# Side-chain changes in a nanobody against NADH dehydrogenase subunit E

Target, from bacterial NADH dehydrogenase subunit E: MVELCVCIGSSCHIKGSFGVIQAFKQHIEEKSLQDKINFKSSFCMKQCSNAGVAVSVDNVIHQVSPDKAGEFFTAQVMPKV

Starting nanobody (VHH), 121 residues: EVQLVESGGRLVRTGGSLRLSCAASGRTDSILIVGWFRQAPGKEREVVAAILWSSGLEWHADFVKGRFTISRDNAKNTVYLQMNSLKPEDTAVYYCAAVSLTPSGILYIYWGQGTQVTVSS

Modelled complex:
Amino acid sequence: MVELCVCIGSSCHIKGSFGVIQAFKQHIEEKSLQDKINFKSSFCMKQCSNAGVAVSVDNVIHQVSPDKAGEFFTAQVMPKV
Amino acid sequence: EVQLVESGGRLVRTGGSLRLSCAASGRTDSILIVGWFRQAPGKEREVVAAILWSSGLEWHADFVKGRFTISRDNAKNTVYLQMNSLKPEDTAVYYCAAVSLTPSGILYIYWGQGTQVTVSS
């Protein structure tokens, strides 16, 4: 099971974390991945001075913008499913 | 569970203004983020604005460029979207959505029914 976590702390909120959350949830539902992905949020991922929303895929931290969340899901999450 | 009810969608002219409301009820103490999304015919649902419930910190998508403002009523479980300088491309069903988390961090998203906004030329 893939662990997918999106940061919802204040600094990620102002970078658009809700858009990333919705895009990921939509992909999970459309592809029926509920049994393969553990989708969570957290308030802190210890990622200061980052340009995008902090996202963890199996404990590896990435930076994701809302407008690229779908591309990220396809490139970084789907291969591990 | 959280229930969300949108209101305020209607037909307006280009350049006009409109205010949408989202009333939250149920387990509203569990809400962390409330936001507005929109979906135009044949397009994917896209985030418009969001507000962090505890602090009131706002976020707005670049495509609304200061034309839209999310806000909340401090005394009520109500979130607003003020839409100014409306354009035909803003025509969509607008949805209110809320994020809540369990203590273990499991994410739930609650959606309203949607309210239609139509901007005529």
């Amino acid at each position: 099971m893939v662990e997918l976590c999106v940061c919802i702390g204040s600094s990620c909120h102002i970078k658009g974390s809700f858009g990333v959350i919705q895009a990921f949830k939509q992909h999970i539902e459309e592809k029926s991945l509920q049994d393969k992905i553990n989708f969570k949020s957290s308030f802190c991922m210890k990622q200061c001075s980052n340009a995008g929303v902090a996202v963890s895929v199996d404990n590896v931290i990435h930076q994701v913008s809302p407008d690229k969340a779908g591309e990220f899901f396809t490139a970084q999450v789907m291969p591990k499913v | 569970e959280v229930q969300l009810v949108e209101s305020g969608g209607r037909l307006v002219r280009t350049g006009g203004s409109l205010r949408l409301s989202c009333a939250a009820s149920g387990r509203t103490d569990s809400i962390l983020i409330v936001g507005w999304f929109r979906q135009a015919p044949g397009k994917e649902r896209e985030v418009v604005a969001a507000i962090l419930w505890s602090s009131g910190l706002e976020w707005h998508a670049d495509f609304v460029k200061g034309r839209f403002t999310i806000s909340r009523d401090n005394a009520k479980n109500t979130v607003y979207l003020q839409m100014n300088s409306l354009k035909p491309e803003d025509t969509a069903v607008y949805y209110c959505a809320a994020v809540s988390l369990t203590p273990s961090g499991i994410l739930y998203i609650y959606w309203g029914q949607g309210t239609q906004v139509t901007v005529s030329s």

The site centred on a helical stretch of the target carrying Phe18, Ile21, Gln22 and Lys25. In the starting model, binder Ile33, Phe37, Ala50, Ala97 and Val99 surrounded target Phe18. The binder's CDR2 loop lay against target Ser10, His13 and Ile14, while CDR3 reached across to target Ile8, Phe39, Ser41 and Phe43. Numbering runs sequentially along each chain and follows no antibody scheme.

All structures here were computed, so every effect on binding is a prediction rather than a measurement. Each mutant was made from, and compared with, the best design so far, called the incumbent.

## Glutamate 58 to threonine

This change was predicted to leave affinity about where it was. Glutamate at this CDR2 position only grazed target His13 and Ile14, and threonine did the same, so the negative charge apparently mattered little. The starting design remained the incumbent.

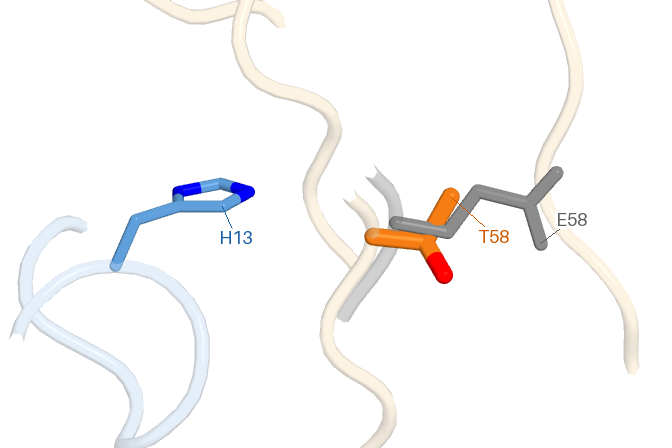
Binder glutamate 58 (old side chain, gray) to threonine (new, orange), with target His13 in blue. Dashes in these pictures mark polar contacts in a single prediction; only those that persist from model to model count as bonds in the text.

## Alanine 98 to tryptophan

Versus the incumbent, the tryptophan mutant was predicted to be the weaker binder and was dropped. Ala98 in CDR3 had only brushed target Phe18. The mutant could not be placed reliably on the target, so crowding by the large indole ring is only a plausible explanation.

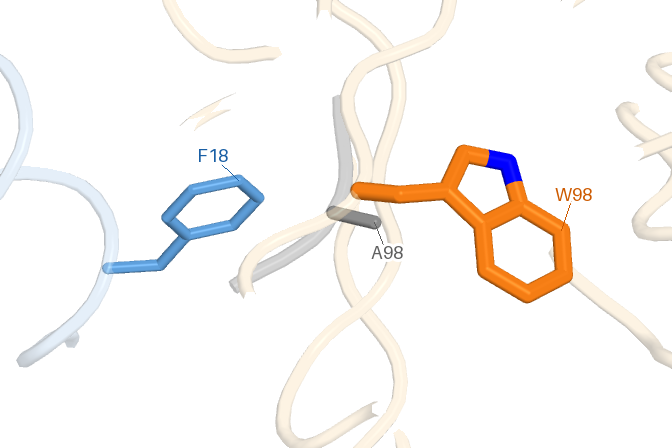
Binder alanine 98 to tryptophan, with target Phe18.

## Leucine 107 to histidine

The histidine mutant was expected to bind less avidly than the incumbent. Leu107 in CDR3 had rested against target Ile21 and Phe39, a nonpolar patch that probably suited a polar ring less well. No dependable model of the new complex emerged, and leucine stayed.

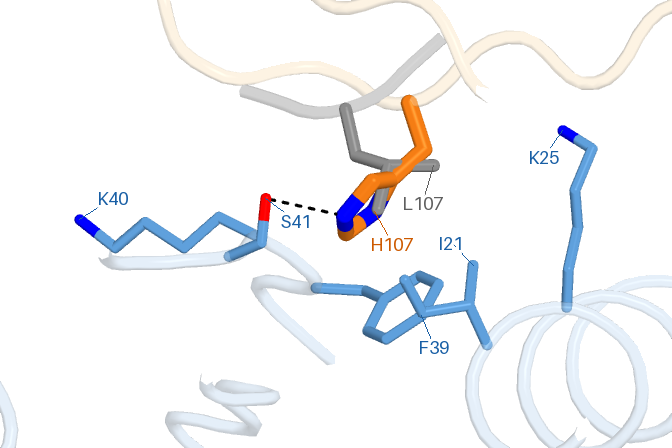
Binder leucine 107 to histidine, with target Ile21, Lys25, Phe39 and Ser41.

## Isoleucine 109 to threonine

Put simply, threonine made the binder stick far less tightly in the prediction. Ile109 in CDR3 had lain against target Ile21 and Lys25, whereas the mutant's placement was uncertain. Threonine keeps the branched shape but is smaller and more polar, which suggests that hydrophobic surface mattered here. Isoleucine was retained.

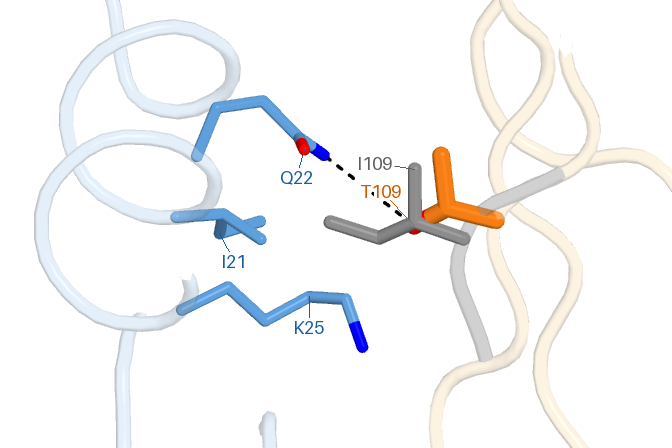
Binder isoleucine 109 to threonine, with target Ile21, Gln22 and Lys25.

## Leucine 101 to phenylalanine

Compared with the incumbent, this change produced looser predicted binding and was discarded. Leu101 in CDR3 had fitted among target Ile8, Ser41 and Phe43. A rigid ring may have fitted that space poorly, although there was no trustworthy structure to inspect.

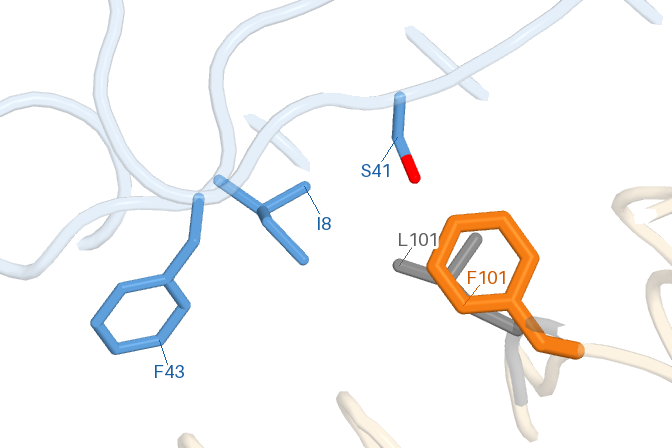
Binder leucine 101 to phenylalanine, with target Ile8, Ser41 and Phe43.

## Isoleucine 51 to proline

With proline, the binder was computed to bind far less readily, and the change was rejected. Ile51 had hardly touched target His13, and the mutant had no clear binding geometry, so contacts did not explain the loss. Proline restricts the backbone and lacks an amide hydrogen, and it may have distorted the base of CDR2.

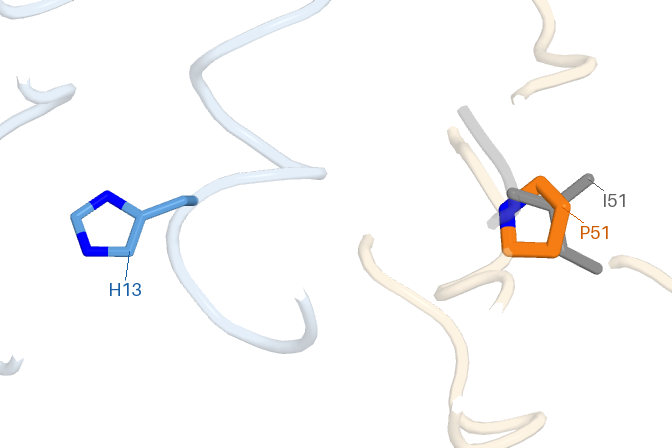
Binder isoleucine 51 to proline, with target His13.

## Alanine 50 to valine and leucine 107 to isoleucine

This pair was flagged for a large predicted loss of affinity and was set aside. Binder Ala50 had touched target Phe18, and binder Leu107 had covered target Ile21 and Phe39. Both replacements branch next to the backbone and could have disturbed that fit, but the complex was not modelled reliably and neither change was tested alone.

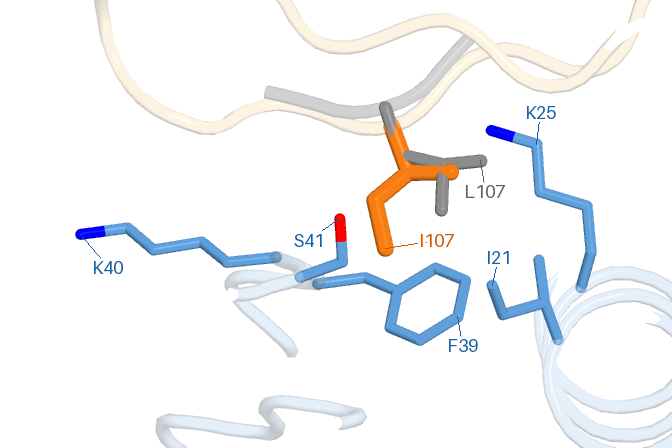
Binder leucine 107 to isoleucine, with target Ile21, Lys25, Phe39 and Ser41.

## Leucine 52 to glutamine

Against the incumbent, the glutamine mutant was predicted to be the stronger binder. Leu52 in CDR2 had simply leaned on target Ser10 and His13. Glutamine kept that packing and added a hydrogen bond to Ser10 and a backbone hydrogen bond to His13, while binder Leu57 lost its packing against His13. An amide probably matched these polar neighbours better than a hydrocarbon did. This mutant became the incumbent.

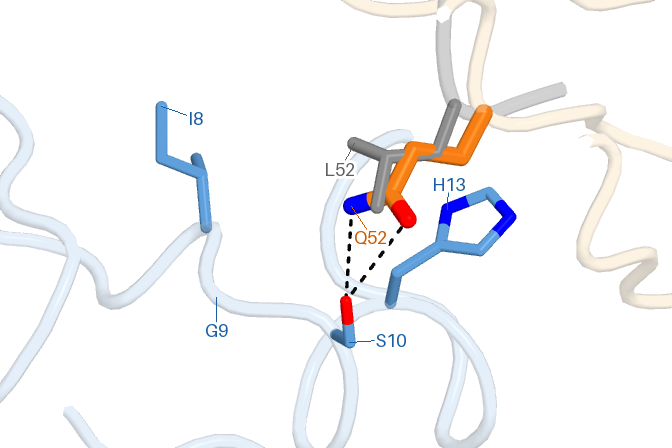
Binder leucine 52 to glutamine, with target Ile8, Gly9, Ser10 and His13.

## Alanine 97 to aspartate

The aspartate mutant was expected to bind far less avidly than the new incumbent and was dropped. Binder Ala97 had lined the pocket around target Phe18. The mutant gave no convincing complex, but burying a negative charge against a nonpolar ring would probably have been costly.

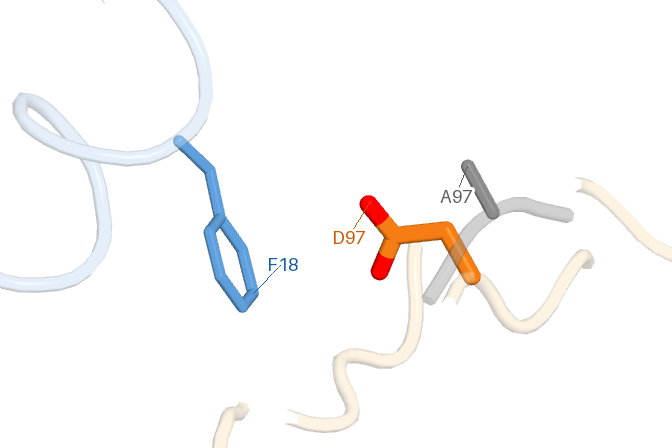
Binder alanine 97 to aspartate, with target Phe18.

## Leucine 101 to tryptophan

In short, tryptophan was predicted to make the binder stick less tightly. Like phenylalanine, it replaced a leucine that met target Ile8, Ser41 and Phe43, and it left the binding geometry unresolved. The two results suggested that this position preferred a compact aliphatic side chain to a ring. Leucine stayed.

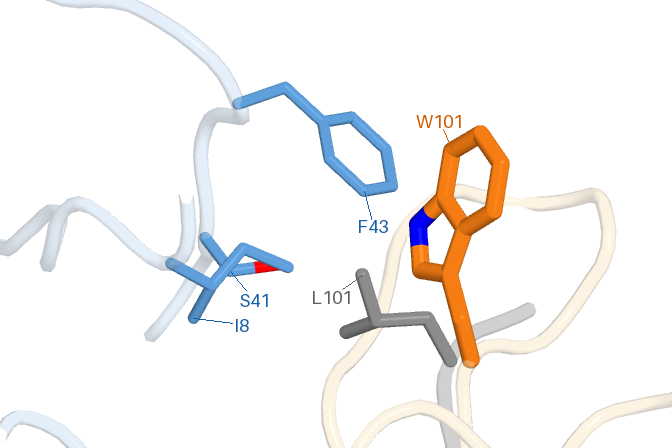
Binder leucine 101 to tryptophan, with target Ile8, Ser41 and Phe43.

## Alanine 50 to leucine

Relative to the incumbent, leucine produced far looser computed binding and was not kept. The methyl group of binder Ala50 had sat directly against target Phe18. A bulky, branched replacement may have obstructed that ring, as valine may have done earlier, though no reliable model showed a clash.

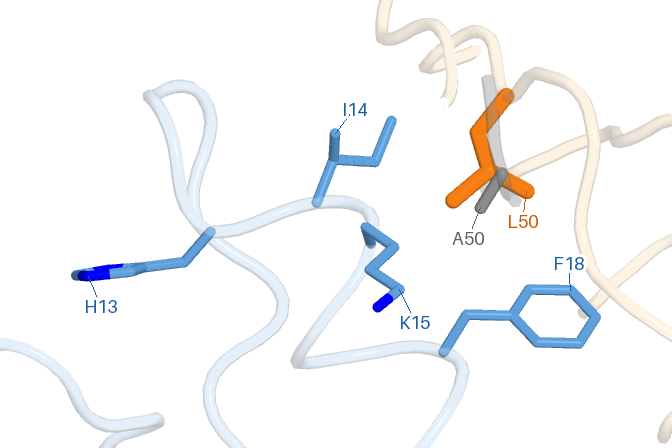
Binder alanine 50 to leucine, with target His13, Ile14, Lys15 and Phe18.

## Leucine 32 to tyrosine and glycine 105 to leucine

With both changes, the binder was predicted to bind more readily. In CDR1, Leu32 had contacted target Phe43; tyrosine kept that contact, packed against target Ile8 and hydrogen-bonded to its backbone. In CDR3, Leu105 preserved glycine's backbone hydrogen bond to target Ser41 and added a side chain against Phe43.

Elsewhere, binder Leu107 gained a backbone hydrogen bond to target Lys25, while binder Gln52 and Leu57 stopped packing against target Ser10. Fuller coverage of Ile8 and Phe43 plausibly explained the gain, but this comparison could not divide the credit. Both changes joined Gln52 in the incumbent.

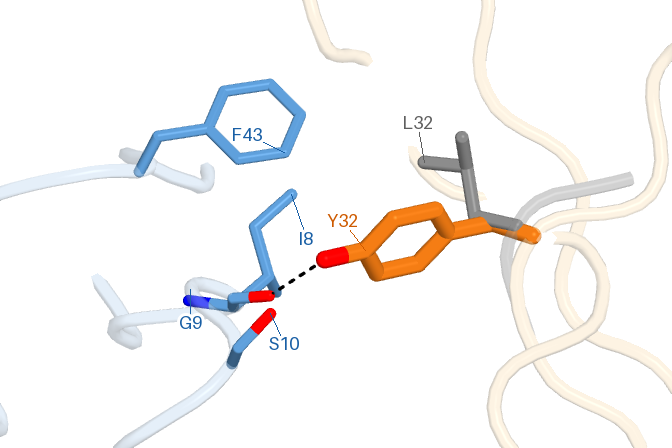
Binder leucine 32 to tyrosine, with target Ile8, Gly9, Ser10 and Phe43.

## Leucines 101 and 105 to phenylalanine

The prediction for this pair was a large loss of affinity. Binder Phe101 kept leucine's contact with target Ile8 and also reached target Phe43. Binder Phe105 still met Phe43, but its backbone no longer hydrogen-bonded to target Ser41. The two rings may have pushed CDR3 out of register, although their separate shares were unknown. Both leucines stayed.

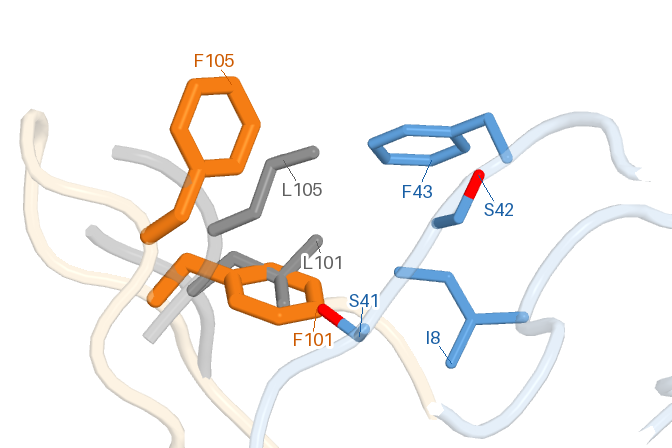
Binder leucines 101 and 105 to phenylalanine, with target Ile8, Ser41, Ser42 and Phe43.

## Isoleucine 109 to leucine

Versus the incumbent, this mutant was modelled as an about equally good binder. By now binder Ile109 touched target Phe18, Ile21, Gln22 and Lys25, of which leucine kept only Gln22. Binder Ala97 also lost Phe18, but binder Val47, Leu57 and Val99 gained contacts with target Phe18, Ser10 and Ile21, respectively. That repacking may have compensated. The incumbent was unchanged.

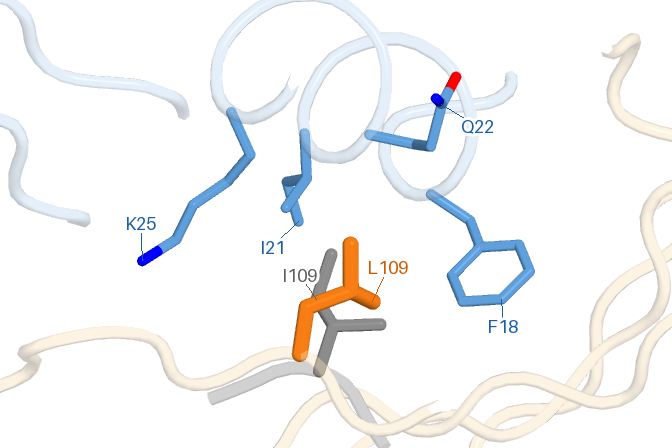
Binder isoleucine 109 to leucine, with target Phe18, Ile21, Gln22 and Lys25.

## Isoleucine 51 to leucine

The leucine mutant was expected to bind much as the incumbent did and was not adopted. Either side chain made only glancing contact with target His13. This tolerance fitted the idea that proline had acted through the backbone.

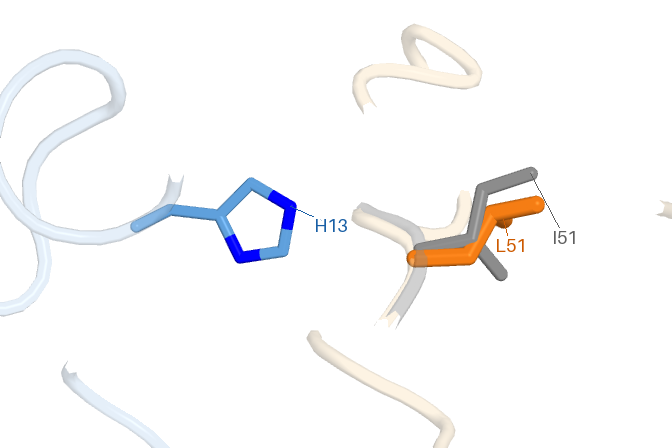
Binder isoleucine 51 to leucine, with target His13.

## Tyrosine 32 to glutamate and glutamine 52 to isoleucine

Put simply, this pair was predicted to make the binder stick far less tightly. It removed both the ring lying against target Ile8 and Phe43 and the amide bonded to target Ser10. Either loss could have mattered, and no credible complex was available to distinguish them. Neither change was kept.

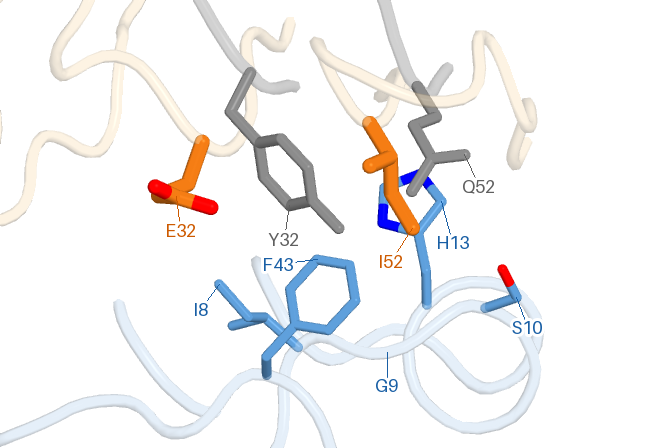
Binder tyrosine 32 to glutamate and glutamine 52 to isoleucine, with target Ile8, Ser10, His13 and Phe43.

## Alanine 50 to histidine

Compared with the incumbent, histidine produced roughly equivalent predicted binding. Where alanine had met only target Phe18, histidine also packed against target His13 and Gly16, and it hydrogen-bonded to His13 and the Phe18 backbone. Binder Ile33 and Leu57 gained contacts with target His13 and Ser10, respectively, but binder Gln52 lost its bond to Ser10 and binder Ile109 left target Gln22.

Gains and losses apparently cancelled, and alanine stayed. Size alone therefore could not explain the leucine result here; a flat, hydrogen-bonding ring seemed to fit where a branched hydrocarbon did not.

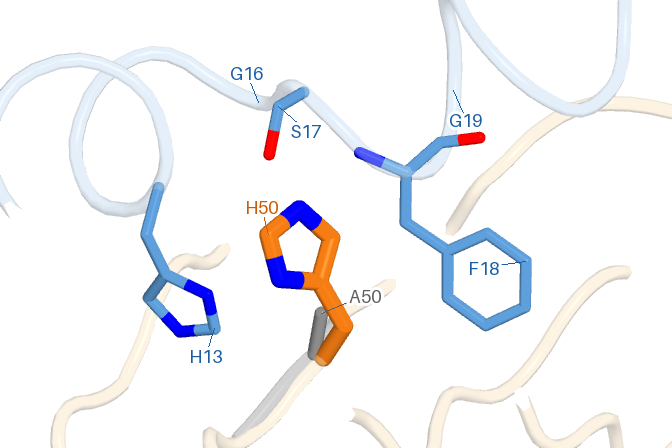
Binder alanine 50 to histidine, with target His13, Gly16 and Phe18.

## Tyrosine 32 to leucine

With leucine restored, the binder was computed to bind less readily. Leu32 only skimmed target Ile8, losing tyrosine's hydrogen bond to that backbone and its packing against target Phe43, although binder Gln52 regained packing against target Ser10. Because binder Leu105 remained, this mutant isolated a contribution from tyrosine, which was retained.

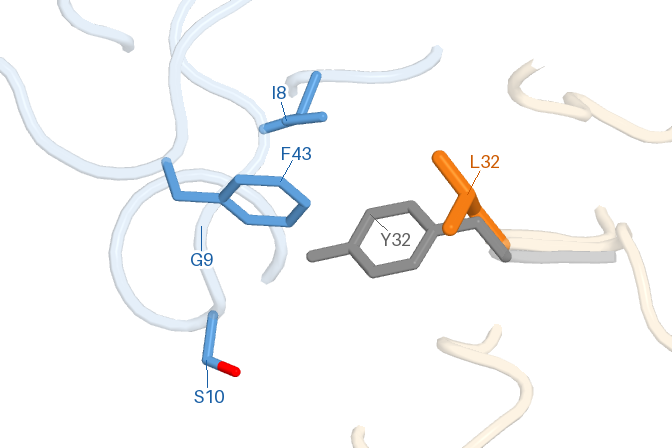
Binder tyrosine 32 to leucine, with target Ile8, Gly9, Ser10 and Phe43.

## Valine 99 to leucine

This change was flagged for a predicted gain in affinity. Val99 in CDR3 had touched target Phe18, and leucine held that contact while extending to target Ile21. Binder Ile33 also gained contact with target His13. The longer side chain probably filled the space between two hydrophobic residues on the target helix. This mutant became the incumbent.

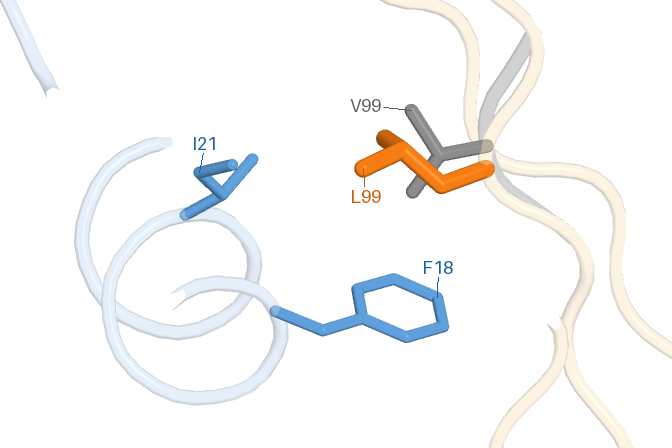
Binder valine 99 to leucine, with target Phe18 and Ile21.

## The final design

The best design overall: EVQLVESGGRLVRTGGSLRLSCAASGRTDSIYIVGWFRQAPGKEREVVAAIQWSSGLEWHADFVKGRFTISRDNAKNTVYLQMNSLKPEDTAVYYCAALSLTPSLILYIYWGQGTQVTVSS

It carried leucine 32 to tyrosine, leucine 52 to glutamine, valine 99 to leucine and glycine 105 to leucine. It was predicted to bind far better than the starting nanobody, and its interface was modelled with confidence.

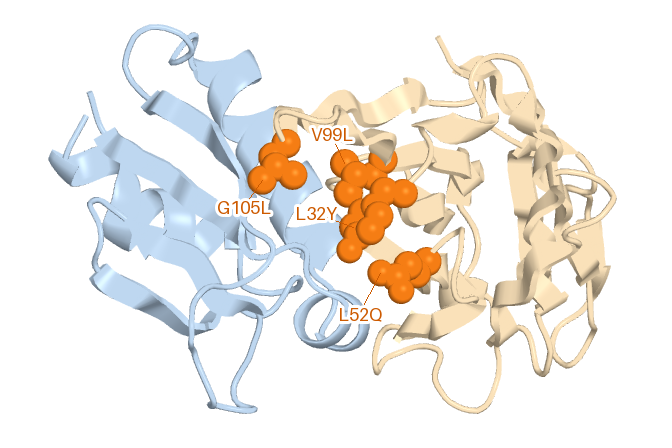
The final complex, with the target in pale blue, the binder in pale orange and the side chains that differ from the start as orange spheres.

## What this target wants from a binder

The predictions favored a closely fitted hydrophobic surface around target Phe18 and Ile21: alanine at binder position 97, leucine at 99 and 107, and isoleucine or leucine at 109. Binder position 50 accepted alanine or histidine.

Around that core, they favored glutamine at binder position 52 to hydrogen-bond with target Ser10 and His13, and tyrosine at 32 to cover target Ile8 and Phe43 while bonding to the Ile8 backbone. Binder leucines 101 and 105 completed that patch, with the backbone of 105 bonded to target Ser41, although the benefit of Leu105 was never isolated.

In the binder, the predictions argued against aspartate at 97, histidine at 107 and threonine at 109, all of which put polar groups on the hydrophobic surface. They also disfavored leucine at 50, proline at 51, tryptophan at 98 and large aromatic rings at 101, alone or paired with phenylalanine at 105.